A binder for this bacterial glutaredoxin domain-containing protein faces a chemically mixed surface, where prolines and other nonpolar side chains lie close to acidic and basic ones. Covering the nonpolar groups is generally favorable, but any charged group covered along with them gives up water and needs something in return. All structures and binding outcomes described here were computed, not measured.

Target sequence: MNANHELALYYRPTCPFCIKVLDFIDRKSVTIPLIDISLDRDAAATLIEVGGKQQVPCLFIDGKPLYESSDIISWIDEHLCR

Starting design, a helical minibinder of 65 residues: GGGLSEADREKYRILRETFRRNPRFGRKVKRLVRRRAEADDSEAAREARAYLRMVERALRDIAAS

Predicted complex (target, then binder):
């Protein structure tokens, strides 16, 4: 449960690095809100505006973007998986 | 055509390895990709339909091994 942070994972289903993150959270039984930027044009605009680039995967943590699948996985492992 | 691009080979390798390690996740990926592929007739949807074929190939290849 991630009650201490507001989280959203911005992703594209055709993105291989996104698949790596989704696989990790599935294997660890972690639940994070998922936002498919290929379906949600407002979310895609938010990613560019707040994150600074239209790059996925991007994990927003309390409104702050974290890029790079390995860094995202490490953060999730450390904070949600112990 | 005759060969997969380097990017497509990397996508396939990730799918193949992921589905081998986590077979139930393969069904989830297929659902996510199919949802995008069927949402409209945009370029992104066409890309997703091509990717869906790669997902299905990876699942078949795992089942055959």
């Amino acid at each position: 449960m991630n009650a201490n942070h507001e989280l959203a994972l911005y992703y594209r289903p055709t993105c291989p690095f996104c698949i790596k993150v989704l696989d990790f959270i599935d294997r660890k039984s972690v639940t994070i809100p998922l936002i498919d930027i290929s379906l949600d044009r407002d979310a895609a605009a938010t990613l560019i505006e707040v994150g600074g680039k239209q790059q996925v995967p991007c994990l927003f943590i309390d409104g702050k973007p974290l890029y790079e699948s390995s860094d995202i996985i490490s953060w999730i492992d450390e904070h949600l998986c112990r | 055509g005759g060969g997969l691009s380097e990017a497509d080979r990397e996508k396939y390798r990730i799918l193949r390895e992921t589905f081998r390690r986590n077979p139930r996740f393969g069904r989830k990926v297929k659902r996510l990709v199919r949802r995008r592929a069927e949402a409209d007739d945009s370029e992104a949807a066409r890309e997703a339909r091509a990717y869906l074929r790669m997902v299905e190939r990876a699942l078949r290849d795992i089942a055959a091994s």

Each mutant carried a swap in the binder and was compared with the working design, the best sequence up to that point.

L15F, in the first helix, was predicted to weaken binding. Leu15 had only grazed target Ile19, whereas the phenylalanine rested against it, and binder Arg21 lost its contact with target Arg27. The larger ring may have nudged the helix out of place. Leucine was kept.

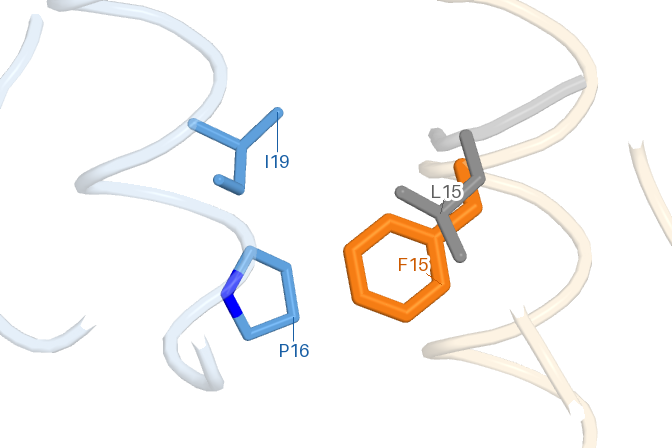
The L15F swap beside target Pro16 and Ile19, with the old side chain in gray, the new one in orange and target residues in blue. Here and below, any dashes link polar atoms that lie close in one sampled model; some don't hold up in repeat predictions, and the text doesn't count them.

L32I, in the second helix, left predicted affinity about the same. Leu32 had brushed target Tyr11, Pro13 and Leu22, while isoleucine brushed only Pro13. Binder Arg36 gained a salt bridge to target Asp36 but loosened its hold on Ser38. Binder Ile14 also reached target Phe17, and binder Arg35 left target Leu39. These shifts may have cancelled out, and the swap was dropped.

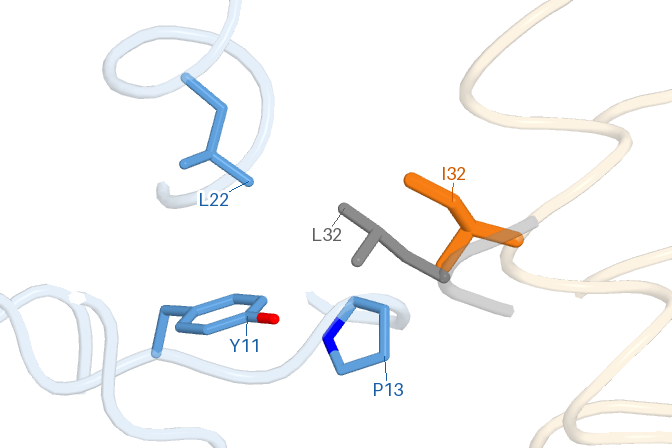
The L32I swap with target Tyr11, Pro13 and Leu22.

With F25W, also in the second helix, predicted affinity was lower. Tryptophan lay against target Leu22, Asp23 and Asp26, as Phe25 had. Binder Lys28 gained a salt bridge to target Asp26, but binder Asn22 lost its hydrogen bond to target Asp23, and binder Arg21 parted from target Arg27. The bulkier ring probably disturbed its neighbors, and Phe25 stayed.

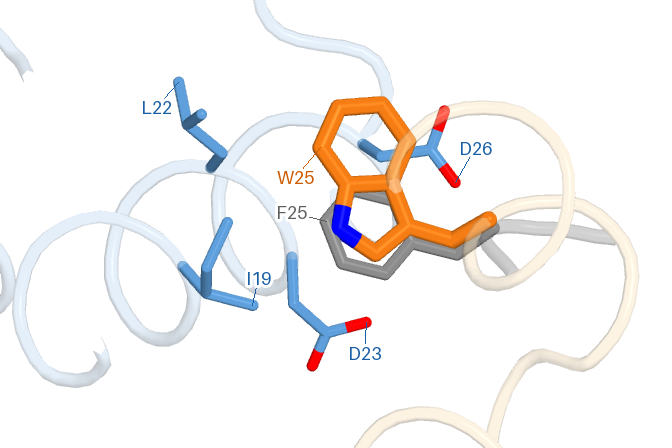
The F25W swap among target Ile19, Leu22, Asp23 and Asp26.

N22K, in the loop between the first two helices, was expected to reduce affinity sharply. Asn22 had hydrogen-bonded to target Asp23 and Asp26 and leaned on Arg27. The mutant could not be placed reliably, so its contacts were unknown. Although lysine complements aspartate in charge, the short amide probably offered a geometry that a long cation near target Arg27 could not. Asparagine was retained.

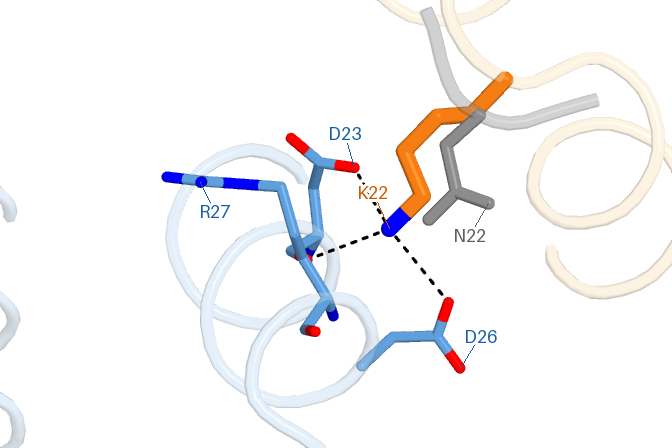
The N22K swap near target Asp23, Asp26 and Arg27.

I14M, in the first helix, made little difference to predicted binding. Ile14 had touched target Pro16 and Lys20, but methionine held only Pro16, and binder Arg21 again lost target Arg27. Those losses apparently cost little here, and the working design stood.

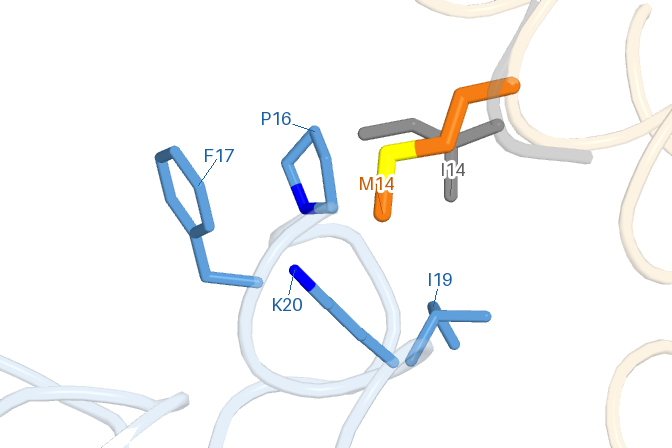
The I14M swap with target Pro16, Phe17, Ile19 and Lys20.

R36V, in the second helix, was predicted to strengthen binding. Arg36 had hydrogen-bonded to target Ser38, including its backbone, and lain along Ser38 and Leu39. Valine gave up the hydrogen bonds but still touched both residues and added target Pro13, against which binder Leu32 now settled too. A compact nonpolar group seemed to suit these target loops, perhaps because exposed hydrogen bonds must compete with water. R36V entered the working design.

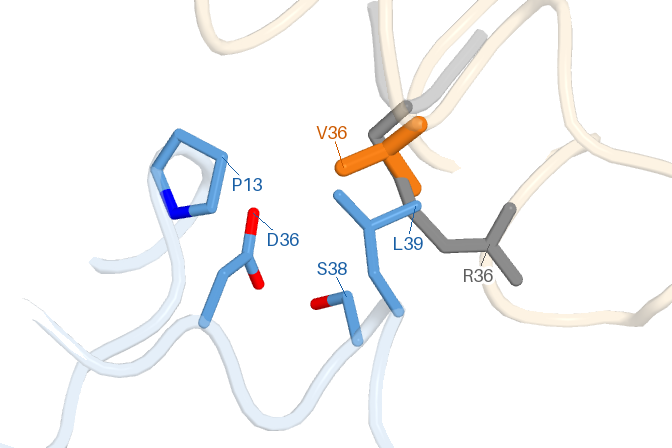
The R36V swap beside target Pro13, Asp36, Ser38 and Leu39.

Predicted affinity was far lower for F25Y. In the new working design, Phe25 sat against target Ile19, Leu22, Asp23 and Asp26, but no dependable arrangement emerged for the mutant. Tyrosine adds only a hydroxyl, which may have lacked room or a hydrogen-bonding partner. The swap was set aside.

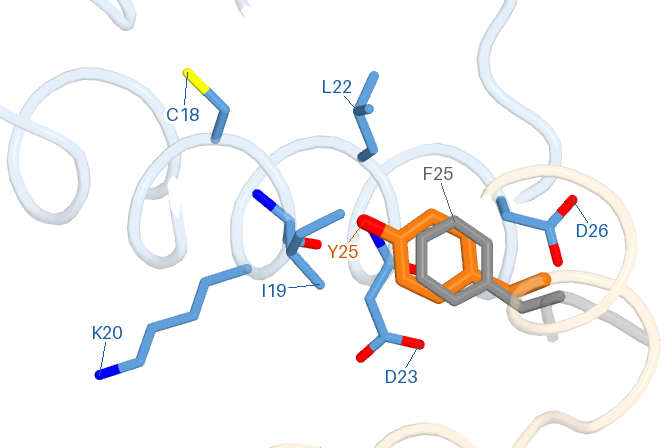
The F25Y mutant laid onto the earlier design's pose, with target Cys18, Ile19, Lys20, Leu22, Asp23 and Asp26.

L32M was expected to leave affinity essentially unchanged. Leucine had rested on target Pro13, and the longer methionine reached Tyr11 and Leu22 as well. The cost of ordering a flexible side chain may have offset the wider contact. Leu32 remained.

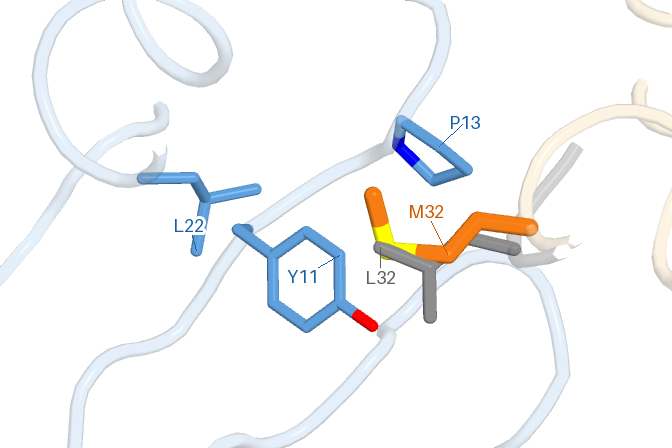
The L32M swap near target Tyr11, Pro13 and Leu22.

The F25H mutant was predicted to bind more weakly. Histidine preserved the contacts with target Ile19, Leu22 and Asp23 and hydrogen-bonded to the Ile19 backbone, but no longer touched Asp26. The new bond probably did not repay the cost of stripping water from a polar ring, and the swap was not kept.

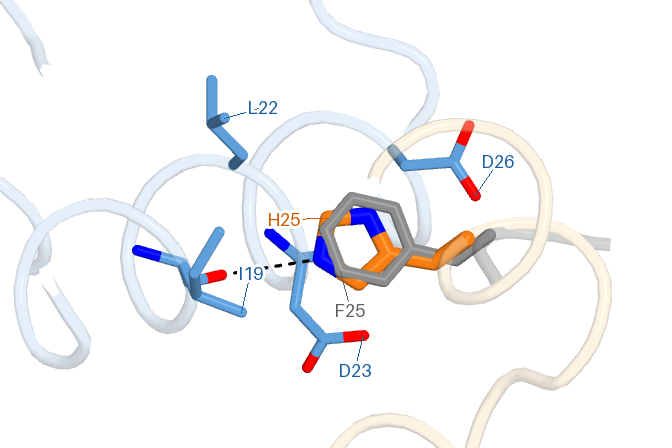
The F25H swap with target Ile19, Leu22, Asp23 and Asp26.

I14F was expected to enhance affinity. Like isoleucine, the ring met target Pro16 and Lys20, and it extended to Ile19, while binder Leu32 gained target Tyr11. Broader nonpolar coverage of the target helix appeared to outweigh the losses, as binder Lys11 left target Pro16 and binder Arg21 gave up its salt bridge to target Asp23. The working design became I14F+R36V.

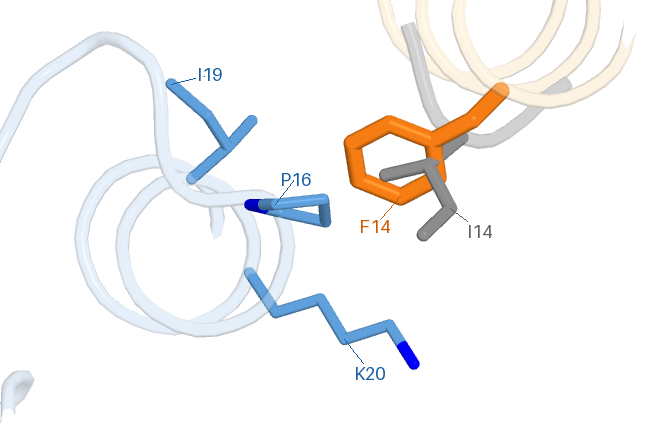
The I14F swap beside target Pro16, Ile19 and Lys20.

V29W, in the second helix, lowered predicted affinity. Val29 had touched only target Ile19. Tryptophan spread over target Tyr11, Pro13, Cys18, Ile19 and Leu22 and hydrogen-bonded to the Pro13 backbone, and binder Glu47 met target Thr14. These added contacts did not explain the result, though an aromatic ring may have strained the fit. Valine stayed.

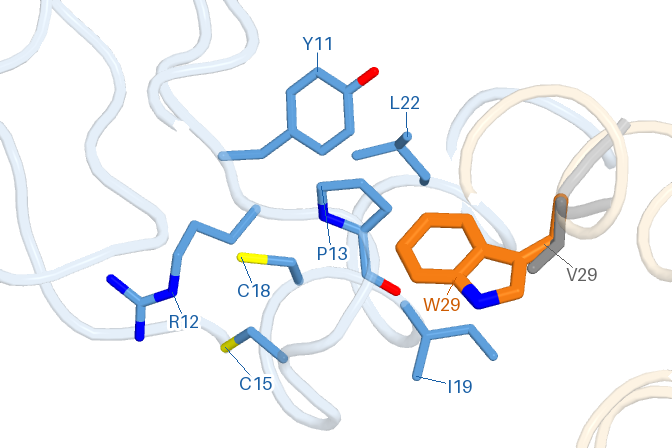
The V29W swap among target Tyr11, Arg12, Pro13, Cys15, Cys18, Ile19 and Leu22.

For F25L, predicted affinity was higher. Leucine held on to target Leu22 and Asp23 while releasing Ile19 and Asp26, and binder Thr18 drew away from target Asp23. Given the tryptophan, tyrosine and histidine results, a modest aliphatic group seemed to fit this partly acidic face better than a ring. The working design was now I14F+F25L+R36V.

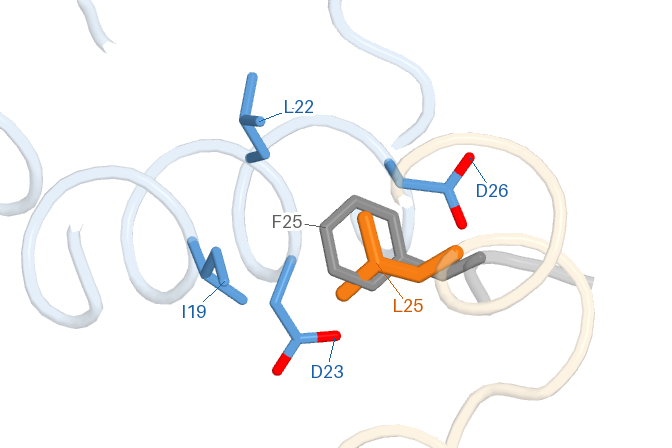
The F25L swap near target Ile19, Leu22, Asp23 and Asp26.

V33L, in the second helix, was predicted neither to strengthen nor to weaken binding. Leucine kept valine's contact with target Pro13 and added Thr14. Binder Glu47 also reached that threonine, and binder Thr18 returned to target Asp23. The extra contacts brought no evident benefit, so Val33 was retained.

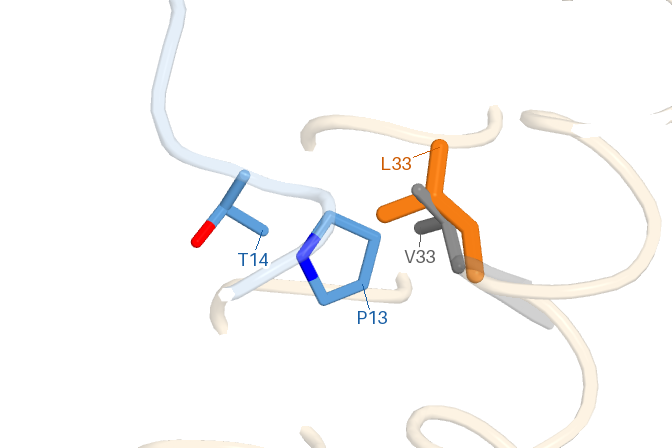
The V33L swap with target Pro13 and Thr14.

Predicted affinity held steady with K30R, in the same helix. Neither lysine nor arginine made lasting contact with the target, and the charge was conserved, which probably accounted for the result. A backbone hydrogen bond appeared between binder Arg21 and target Arg27, but the swap was not carried forward.

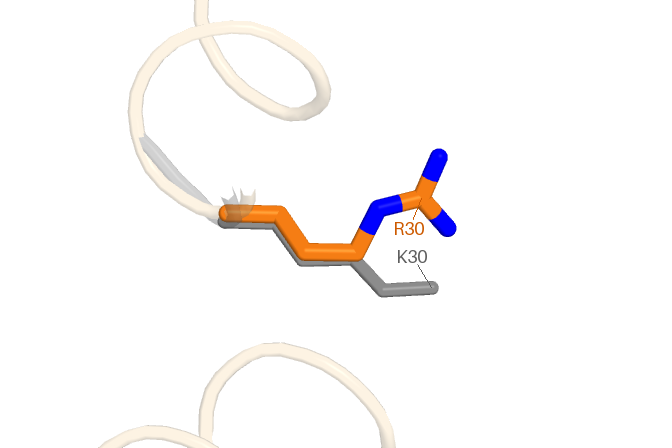
The K30R swap, with no target residue near enough to be drawn.

V29I had no appreciable effect on expected affinity. Isoleucine, branched like valine and larger by one carbon, rested on the same target residue, Ile19. The position seemed to tolerate this small addition, and the working design was left as it was.

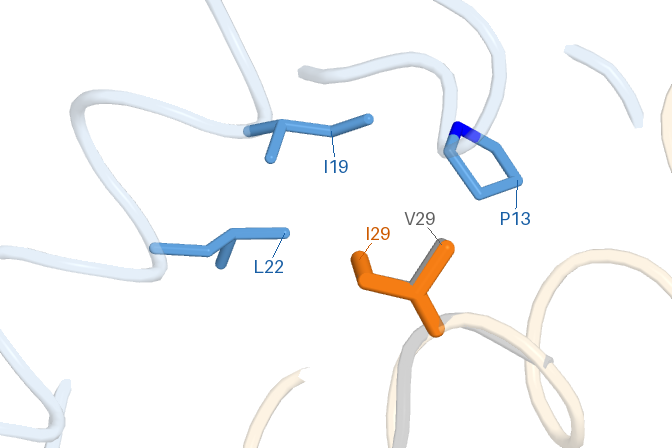
The V29I swap beside target Pro13, Ile19 and Leu22.

V29F was predicted to weaken binding greatly. Phenylalanine touched target Pro13 in addition to Ile19, and binder Thr18 regained target Asp23. As with tryptophan, a rigid ring may have crowded the interface, although the contacts left it unclear why the smaller ring fared so poorly. The swap was rejected.

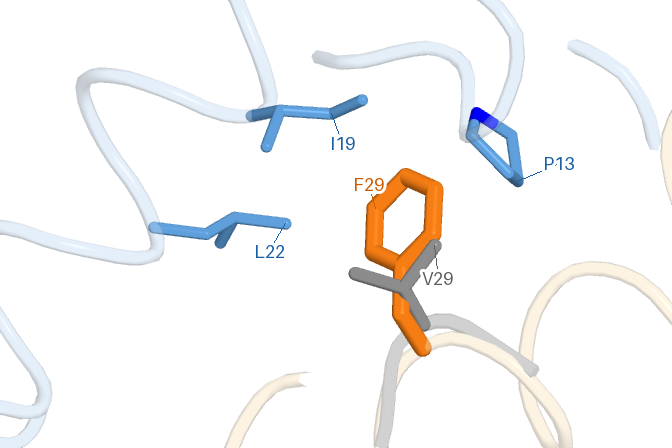
The V29F swap beside target Pro13, Ile19 and Leu22.

The best design overall was I14F+F25L+R36V. Its predicted affinity was far higher than that of the starting design, and its interface was modelled with confidence.

Final sequence: GGGLSEADREKYRFLRETFRRNPRLGRKVKRLVRRVAEADDSEAAREARAYLRMVERALRDIAAS

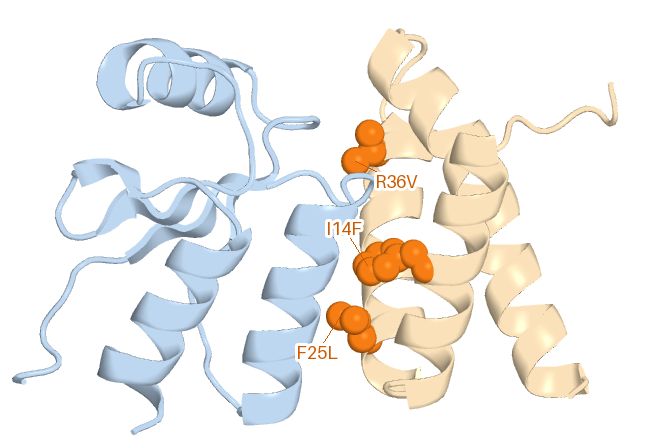
The whole final complex, with the target in pale blue, the binder in pale orange and the side chains changed by I14F+F25L+R36V as orange spheres.

Taken together, the predictions favored a largely nonpolar binding face, with each side chain sized to its site. Binder position 14 did best with phenylalanine across target Pro16, Ile19 and Lys20, position 25 with leucine against target Leu22 and Asp23, and position 36 with valine beside target Pro13, Ser38 and Leu39. Position 29 suited valine or isoleucine on target Ile19. Positions 32 and 33, around target Pro13, accepted similar nonpolar residues without gain, while binder Tyr51, never varied, covered target Thr14. At the acidic patch, the predictions favored keeping binder Asn22 hydrogen-bonded to target Asp23 and Asp26, the latter also paired with binder Arg24 in the final model. They disfavored lysine at binder position 22, phenylalanine at 15 and aromatic rings at 25 and 29, even where those rings touched more of the target.